User: Two sequences to start with. The target is the large ribosomal subunit protein bL9 from Actinomycetes: MKLILTADVDNLGAPGDTVEVKDGYGRNYLLPRGLAIVASRGAQKQVEGIRRAQEARRVRDLDHANELKQAIEGLSAVSLSVKTAGTGKLFGSVTQSDVAAAIKAAGGPVIDKRSIELPKSHIKSTGKHTIAVHLHPDVTAKFDLQVDAAAS
The starting binder, a 94-residue minibinder, is: SKYAKLVKEAVELEDAKEGFSRILKLIKSIDDYFEAESAIHSYMYEFFNLDDVEKMKKHYEFFKANADKLENKFPAEELRELVKTLKNGVEENQ

In silico complex, binder last:
Amino acid sequence: MKLILTADVDNLGAPGDTVEVKDGYGRNYLLPRGLAIVASRGAQKQVEGIRRAQEARRVRDLDHANELKQAIEGLSAVSLSVKTAGTGKLFGSVTQSDVAAAIKAAGGPVIDKRSIELPKSHIKSTGKHTIAVHLHPDVTAKFDLQVDAAAS
Amino acid sequence: SKYAKLVKEAVELEDAKEGFSRILKLIKSIDDYFEAESAIHSYMYEFFNLDDVEKMKKHYEFFKANADKLENKFPAEELRELVKTLKNGVEENQ
């Protein structure tokens, strides 16, 4: 099928590019995720508008990402409480959803939890943990998360 | 992209188990979320360009069995949607 990309897609192209792909790839992956639209003669006349709209969105997204970074890094205390085994070890691990909620509870912005990078070993103990938030390809916020034992 | 060649080489391996093992290892090694997502895009591209339904089935089953190992990079809901996408690809080619 012929598609016009509406986003950067690795191995394929940039917004406004016309591409030909296998039907399954377009139908099951690109179209449902909003990464492309079906190519037509009318849609091809809109290519320059698609490119301009994506560039304006990229600029707005970068500005917004920098605002989010400043808001997150300006927080004085980001903490959450979890149940422990009494030794400072957690019964489970802290999730991306838990961290997103802790940022909001501290007065920070609402962020996409997928942006939160957890340590490779996951968070399994109380104490301070450095967390990275990937807000944009060029913008990463870092902060310390305090993990406290919940009162029984 | 810098992951597209590695992903293609892994998917092209005749041994789908070894190929998927390399894909999983690559994605787990990427710290940046946007670059990890880029590797997923490349994998989906190569998956849907497979001509071998049995190899597609193996990649789907391996991804499904190992999706939980990516939960520190992607939300579980997103991983379930990727598994469904792969499943649809297999079913359409049977």
Where do they meet, and how far can the answers be trusted?

Advisor: The structures and the outcomes are all computed, none measured, so every statement about binding here is a prediction. In the starting model, the binder's helix 3 does much of the work. Its F48 lies against the target's G24, Y25 and N28, its Y45 against target N11 and Y25, its H41 against target Y29, and its F34 against target H134. Around that helix, binder D51 pairs with target K22, binder E92 with target R27, and binder P75 rests on target K113 and R114. The starting design is the first incumbent, and a variant replaces it only by outperforming it in silico.

User: Take N88R first, on the binder's helix 5. What does that mutation do?

Advisor: It roughly ties with the incumbent, which stays. N88 has only a marginal contact with the target's N28, while R88 hydrogen-bonds to it. The longer arginine reaches a polar partner, but one extra hydrogen bond at this spot apparently adds little to predicted binding.

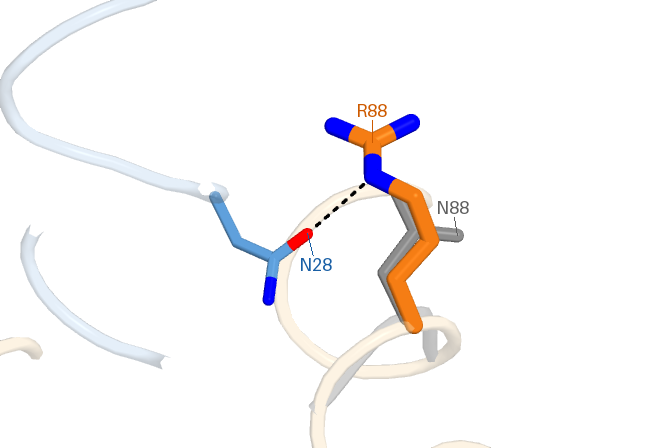
N88R, with the old side chain in gray, the new one in orange and target residue N28 in blue. Dashes in these pictures mark polar contacts in a single prediction; the text follows the consensus of the predictions, so the two can differ.

User: Next, P75A, in a binder loop. How does that variant fare?

Advisor: Predicted binding is far weaker, so the incumbent is kept. P75 sits against the target's K113 and R114. With A75 the model no longer settles on a trustworthy arrangement of the two proteins, so there are no new contacts to compare. Alanine's smaller side chain may give those two residues less to rest on, though that alone hardly accounts for so large a drop.

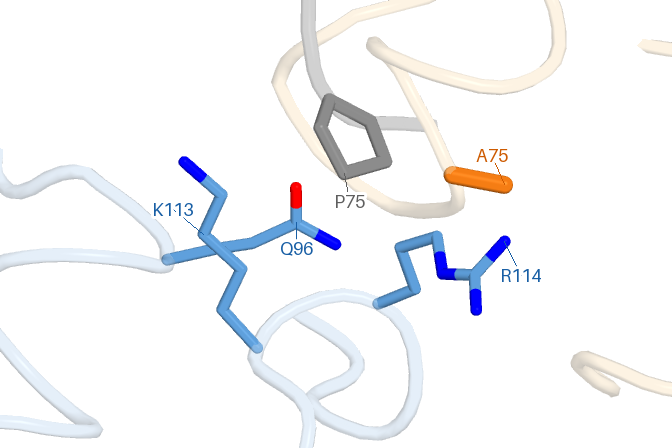
P75A, the variant laid onto the earlier design's pose, with target residues Q96, K113 and R114.

User: And D32S, in the loop just before helix 3?

Advisor: This variant outperforms the incumbent in silico and takes its place. D32 makes only slight contact with the target's H134, whereas S32 packs against it, and neighboring binder residue D31 now also touches target E117. A likely reason is charge: D31 already sits close to the acidic E117, and serine removes one more negative charge from that stretch.

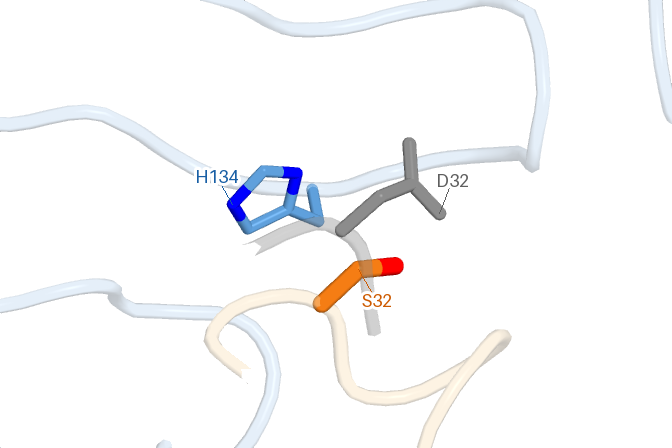
D32S, beside target residue H134.

User: With S32 in place, what about F48L on helix 3?

Advisor: Predicted binding is weaker, and the incumbent stands. F48 covers the target's G24, Y25 and N28. L48 keeps Y25 and N28 and picks up Y29, but loses G24, and a hydrogen bond from binder S42 to target D10 disappears as well. Leucine is greasy but lacks the flat aromatic ring, which may be what this surface favors.

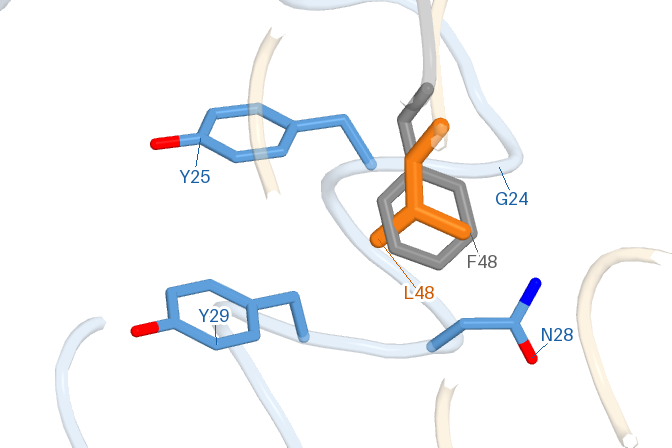
F48L, among target residues G24, Y25, N28 and Y29.

User: E92D keeps the charge on helix 5 but shortens the side chain. Does that matter?

Advisor: Hardly: the variant is level with the incumbent, which remains. Both E92 and D92 form a salt bridge with the target's R27 and a hydrogen bond with its N28. The shared negative charge probably explains the tie. Farther off, binder S1 and S42 lose hydrogen bonds to target D10, though S1 now packs against it, without a visible cost.

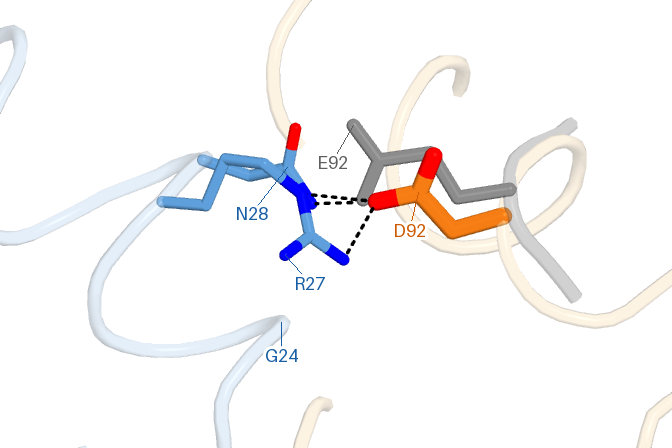
E92D, facing target residues G24, R27 and N28.

User: T85S is another small change on helix 5. What happens there?

Advisor: Nothing that shifts the ranking, so the incumbent is unchanged. T85 packs against the target's N28 and Y29; S85 instead hydrogen-bonds to the backbone of N28. Binder F48 also gains contact with Y29, and binder N88 with N28. Serine's lost methyl group may be offset by its hydrogen bond and these neighbors.

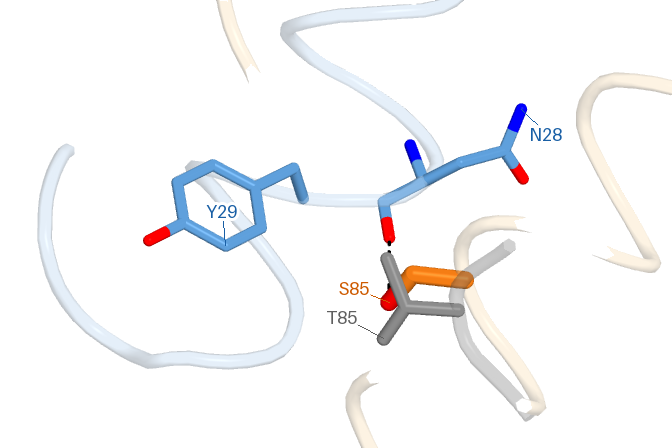
T85S, next to target residues N28 and Y29.

User: D51N takes a charge out of the loop after helix 3. Is it missed?

Advisor: Not noticeably, since the variant and the incumbent come out about even; D51 is retained. D51 forms a salt bridge with the target's K22, and N51 replaces it with a hydrogen bond to the same lysine. A polar partner for K22 seems to be enough here, even without the full charge.

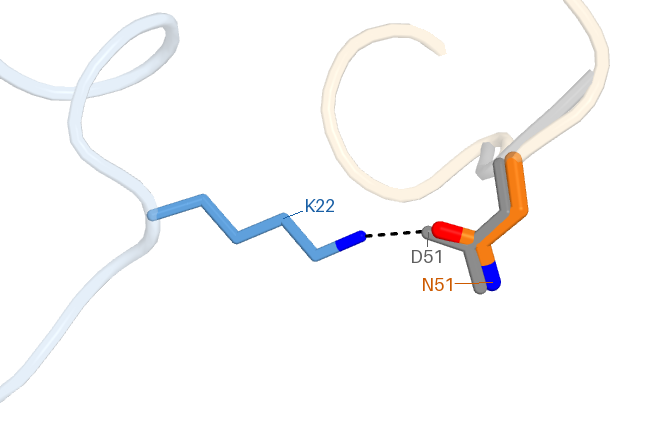
D51N, opposite target residue K22.

User: Back to position 48, this time with F48I. How does isoleucine do?

Advisor: It underperforms the incumbent by a wide margin in silico, and F48 stays. The incumbent's phenylalanine lies on the target's G24, Y25 and N28; with I48, the modeled complex is too uncertain to read contacts from. Like leucine, isoleucine is greasy but not aromatic, so both variants fit the idea that this position prefers a ring.

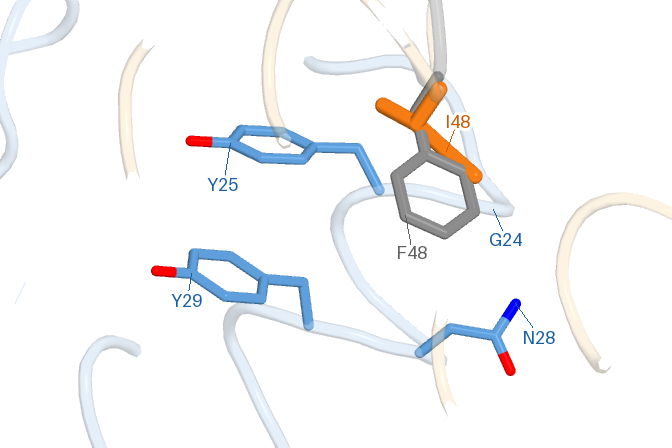
F48I, the variant laid onto the earlier design's pose, with target residues G24, Y25, N28 and Y29.

User: What about N72I on helix 4, at the edge of the interface?

Advisor: Predicted binding is weaker, and N72 is kept. The contacts don't explain it: both N72 and I72 only graze the target's Q96 and R114. One possibility is that a greasy side chain is poorly suited to such polar surroundings.

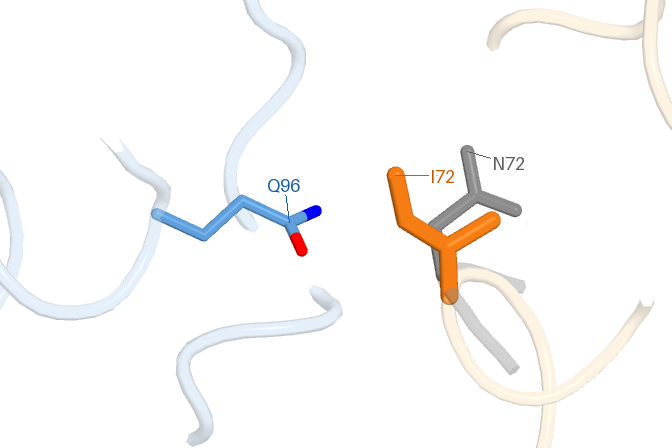
N72I, near target residue Q96.

User: A4Q puts a longer, polar side chain on helix 1. Does the variant gain from it?

Advisor: No clear gain or loss, so the incumbent carries on. A4 and Q4 both pack against the target's N11. Around them, binder S1 loses its hydrogen bonds to target D10, and binder S42 trades its bond to D10 for one to N11. The contact at position 4 survives the larger side chain, which may be why the ranking barely moves.

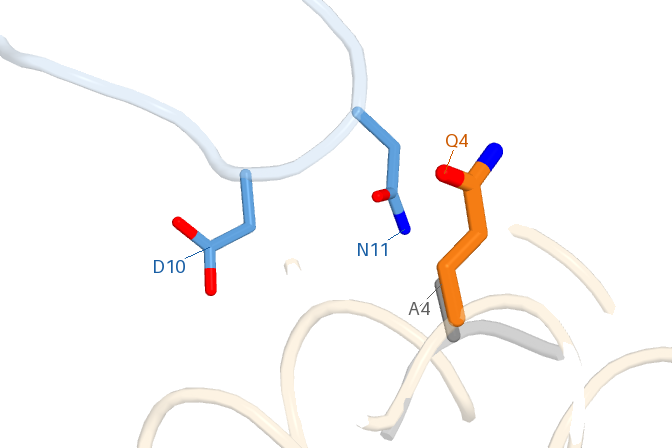
A4Q, beside target residues D10 and N11.

User: Position 75 again, now as P75G. Does glycine behave like alanine?

Advisor: It does not: this variant performs much like the incumbent, which still keeps P75. In the incumbent, P75 packs against the target's R114, and G75 retains only a trace of that contact. Having almost no side chain, glycine should do worse than alanine if contact were all that counted, so the contacts don't explain the difference. The alanine variant was also tested before D32S was adopted, so the two backgrounds differ.

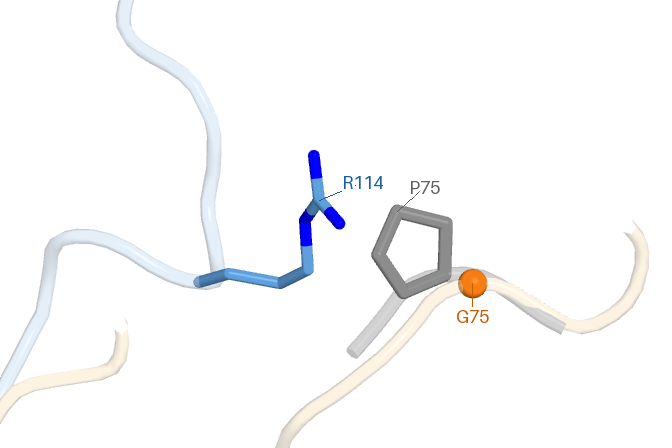
P75G, by target residue R114.

User: Y45R swaps an aromatic on helix 3 for a charged residue. Is that tolerated?

Advisor: It is, with predicted binding about equal and the incumbent left in place. Y45 packs against the target's Y25. R45 still does so, and its side chain adds a hydrogen bond to the backbone of target N11. Arginine's long chain can cover an aromatic neighbor while its charged end finds a polar one, a plausible reason for the tie.

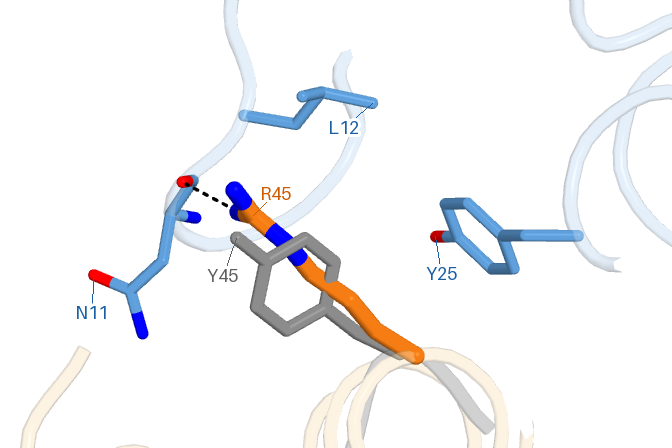
Y45R, with target residues N11, L12 and Y25.

User: H41V removes a polar ring from the middle of helix 3. What is the result?

Advisor: Another near tie, and the incumbent holds. H41 hydrogen-bonds to the target's Y29 and packs against it. V41 gives up both, keeping only light contact with target V9, D10, Y25 and Y29. Valine may suit the greasy parts of V9 and the tyrosines well enough to make up for the lost hydrogen bond.

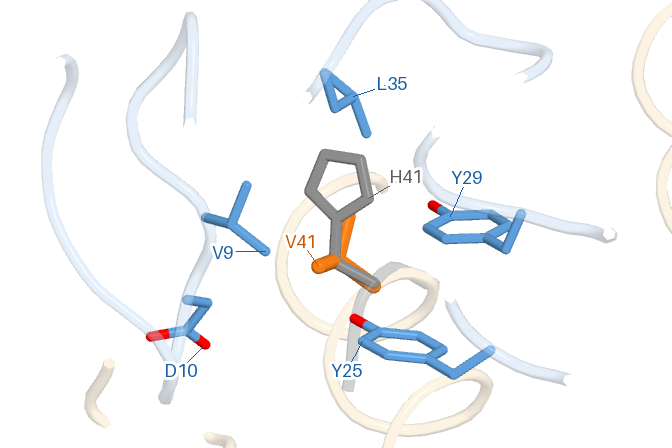
H41V, among target residues V9, D10, Y25, Y29 and L35.

User: Now F34I, near the start of helix 3?

Advisor: This one underperforms in silico, so F34 remains. In the incumbent, F34 spreads over the target's H134, L135, H136 and P137. I34 still touches H134, H136 and P137 but misses L135. The smaller, non-aromatic side chain probably covers this strand less fully.

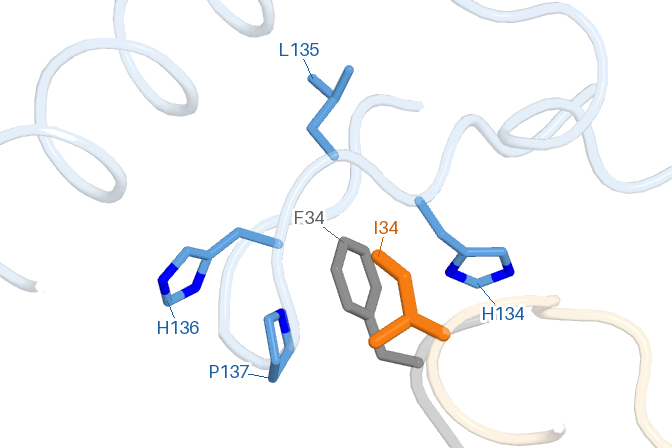
F34I, against target residues H134, L135, H136 and P137.

User: Would a longer, more flexible side chain do better there, as in F34M?

Advisor: Predicted binding is weaker again, and the incumbent is unchanged. M34 keeps and loses the same target contacts as I34: H134, H136 and P137 stay, L135 goes. Methionine has the length but not the ring, which suggests that aromaticity matters here as well as reach.

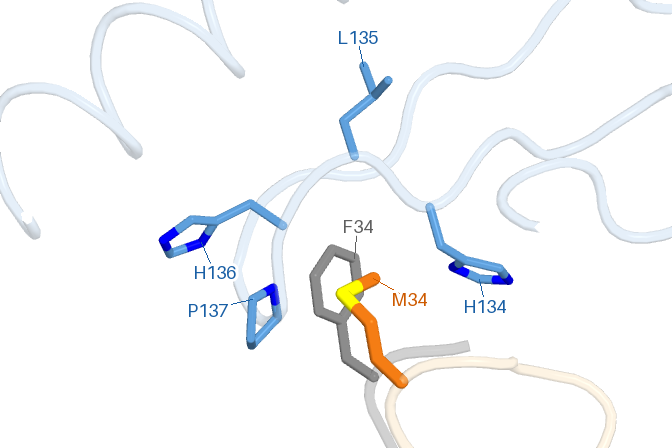
F34M, against target residues H134, L135, H136 and P137.

User: And Y33P, one position earlier on helix 3?

Advisor: The variant outperforms the incumbent by a large margin in silico and replaces it. Y33 packs against the target's R114; P33 leaves R114 and packs against S115 and H134 instead. The compact proline may let the binder sit well against these two residues, but such modest contacts don't fully account for the size of the gain.

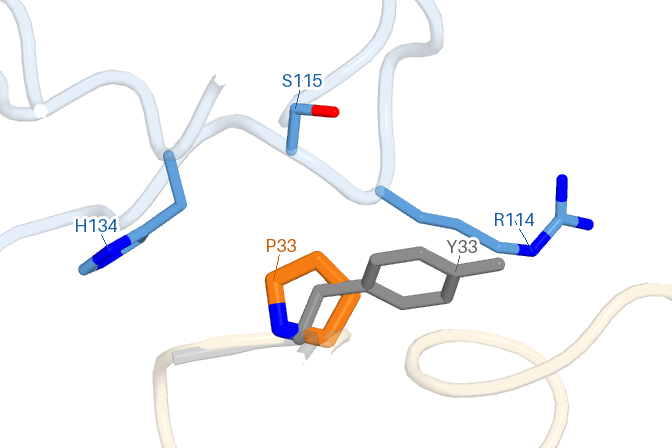
Y33P, with target residues R114, S115 and H134.

User: Where does that leave the design?

Advisor: The Y33P variant is the best overall. It carries D32S and Y33P, and its predicted binding is far stronger than the starting design's. Its sequence is: SKYAKLVKEAVELEDAKEGFSRILKLIKSIDSPFEAESAIHSYMYEFFNLDDVEKMKKHYEFFKANADKLENKFPAEELRELVKTLKNGVEENQ

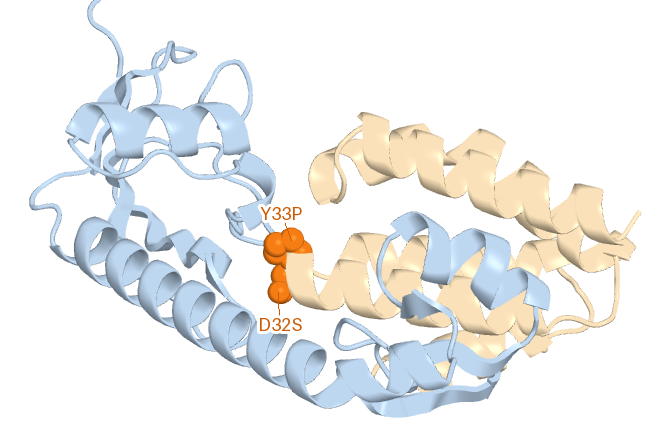
The whole final complex, with the target in pale blue, the binder in pale orange and the side chains that differ from the start as orange spheres.

User: So what does this target want from a binder?

Advisor: The predictions favor aromatic side chains at two binder positions on helix 3. F48 covers the target's G24, Y25 and N28, and F34 covers H134 through P137; every aliphatic or methionine replacement tried there weakens predicted binding. Just before F34, small and uncharged residues do best: S32 and P33 both sit against target H134, and each improved the ranking when added. Extra negative charge is best avoided near target E117, though that rests on inference.

Facing the target's basic residues, an acid at binder position 92 suits R27, whether long or short, while position 51 needs only a polar partner for K22. Positions 4, 41, 45, 85 and 88 tolerate the single changes tried, so they look like places to adjust other properties, one change at a time. Position 72 is better left as asparagine than made greasy. Position 75 calls for caution: proline is the safe choice, glycine ranks level with it, and the collapse with alanine remains unexplained.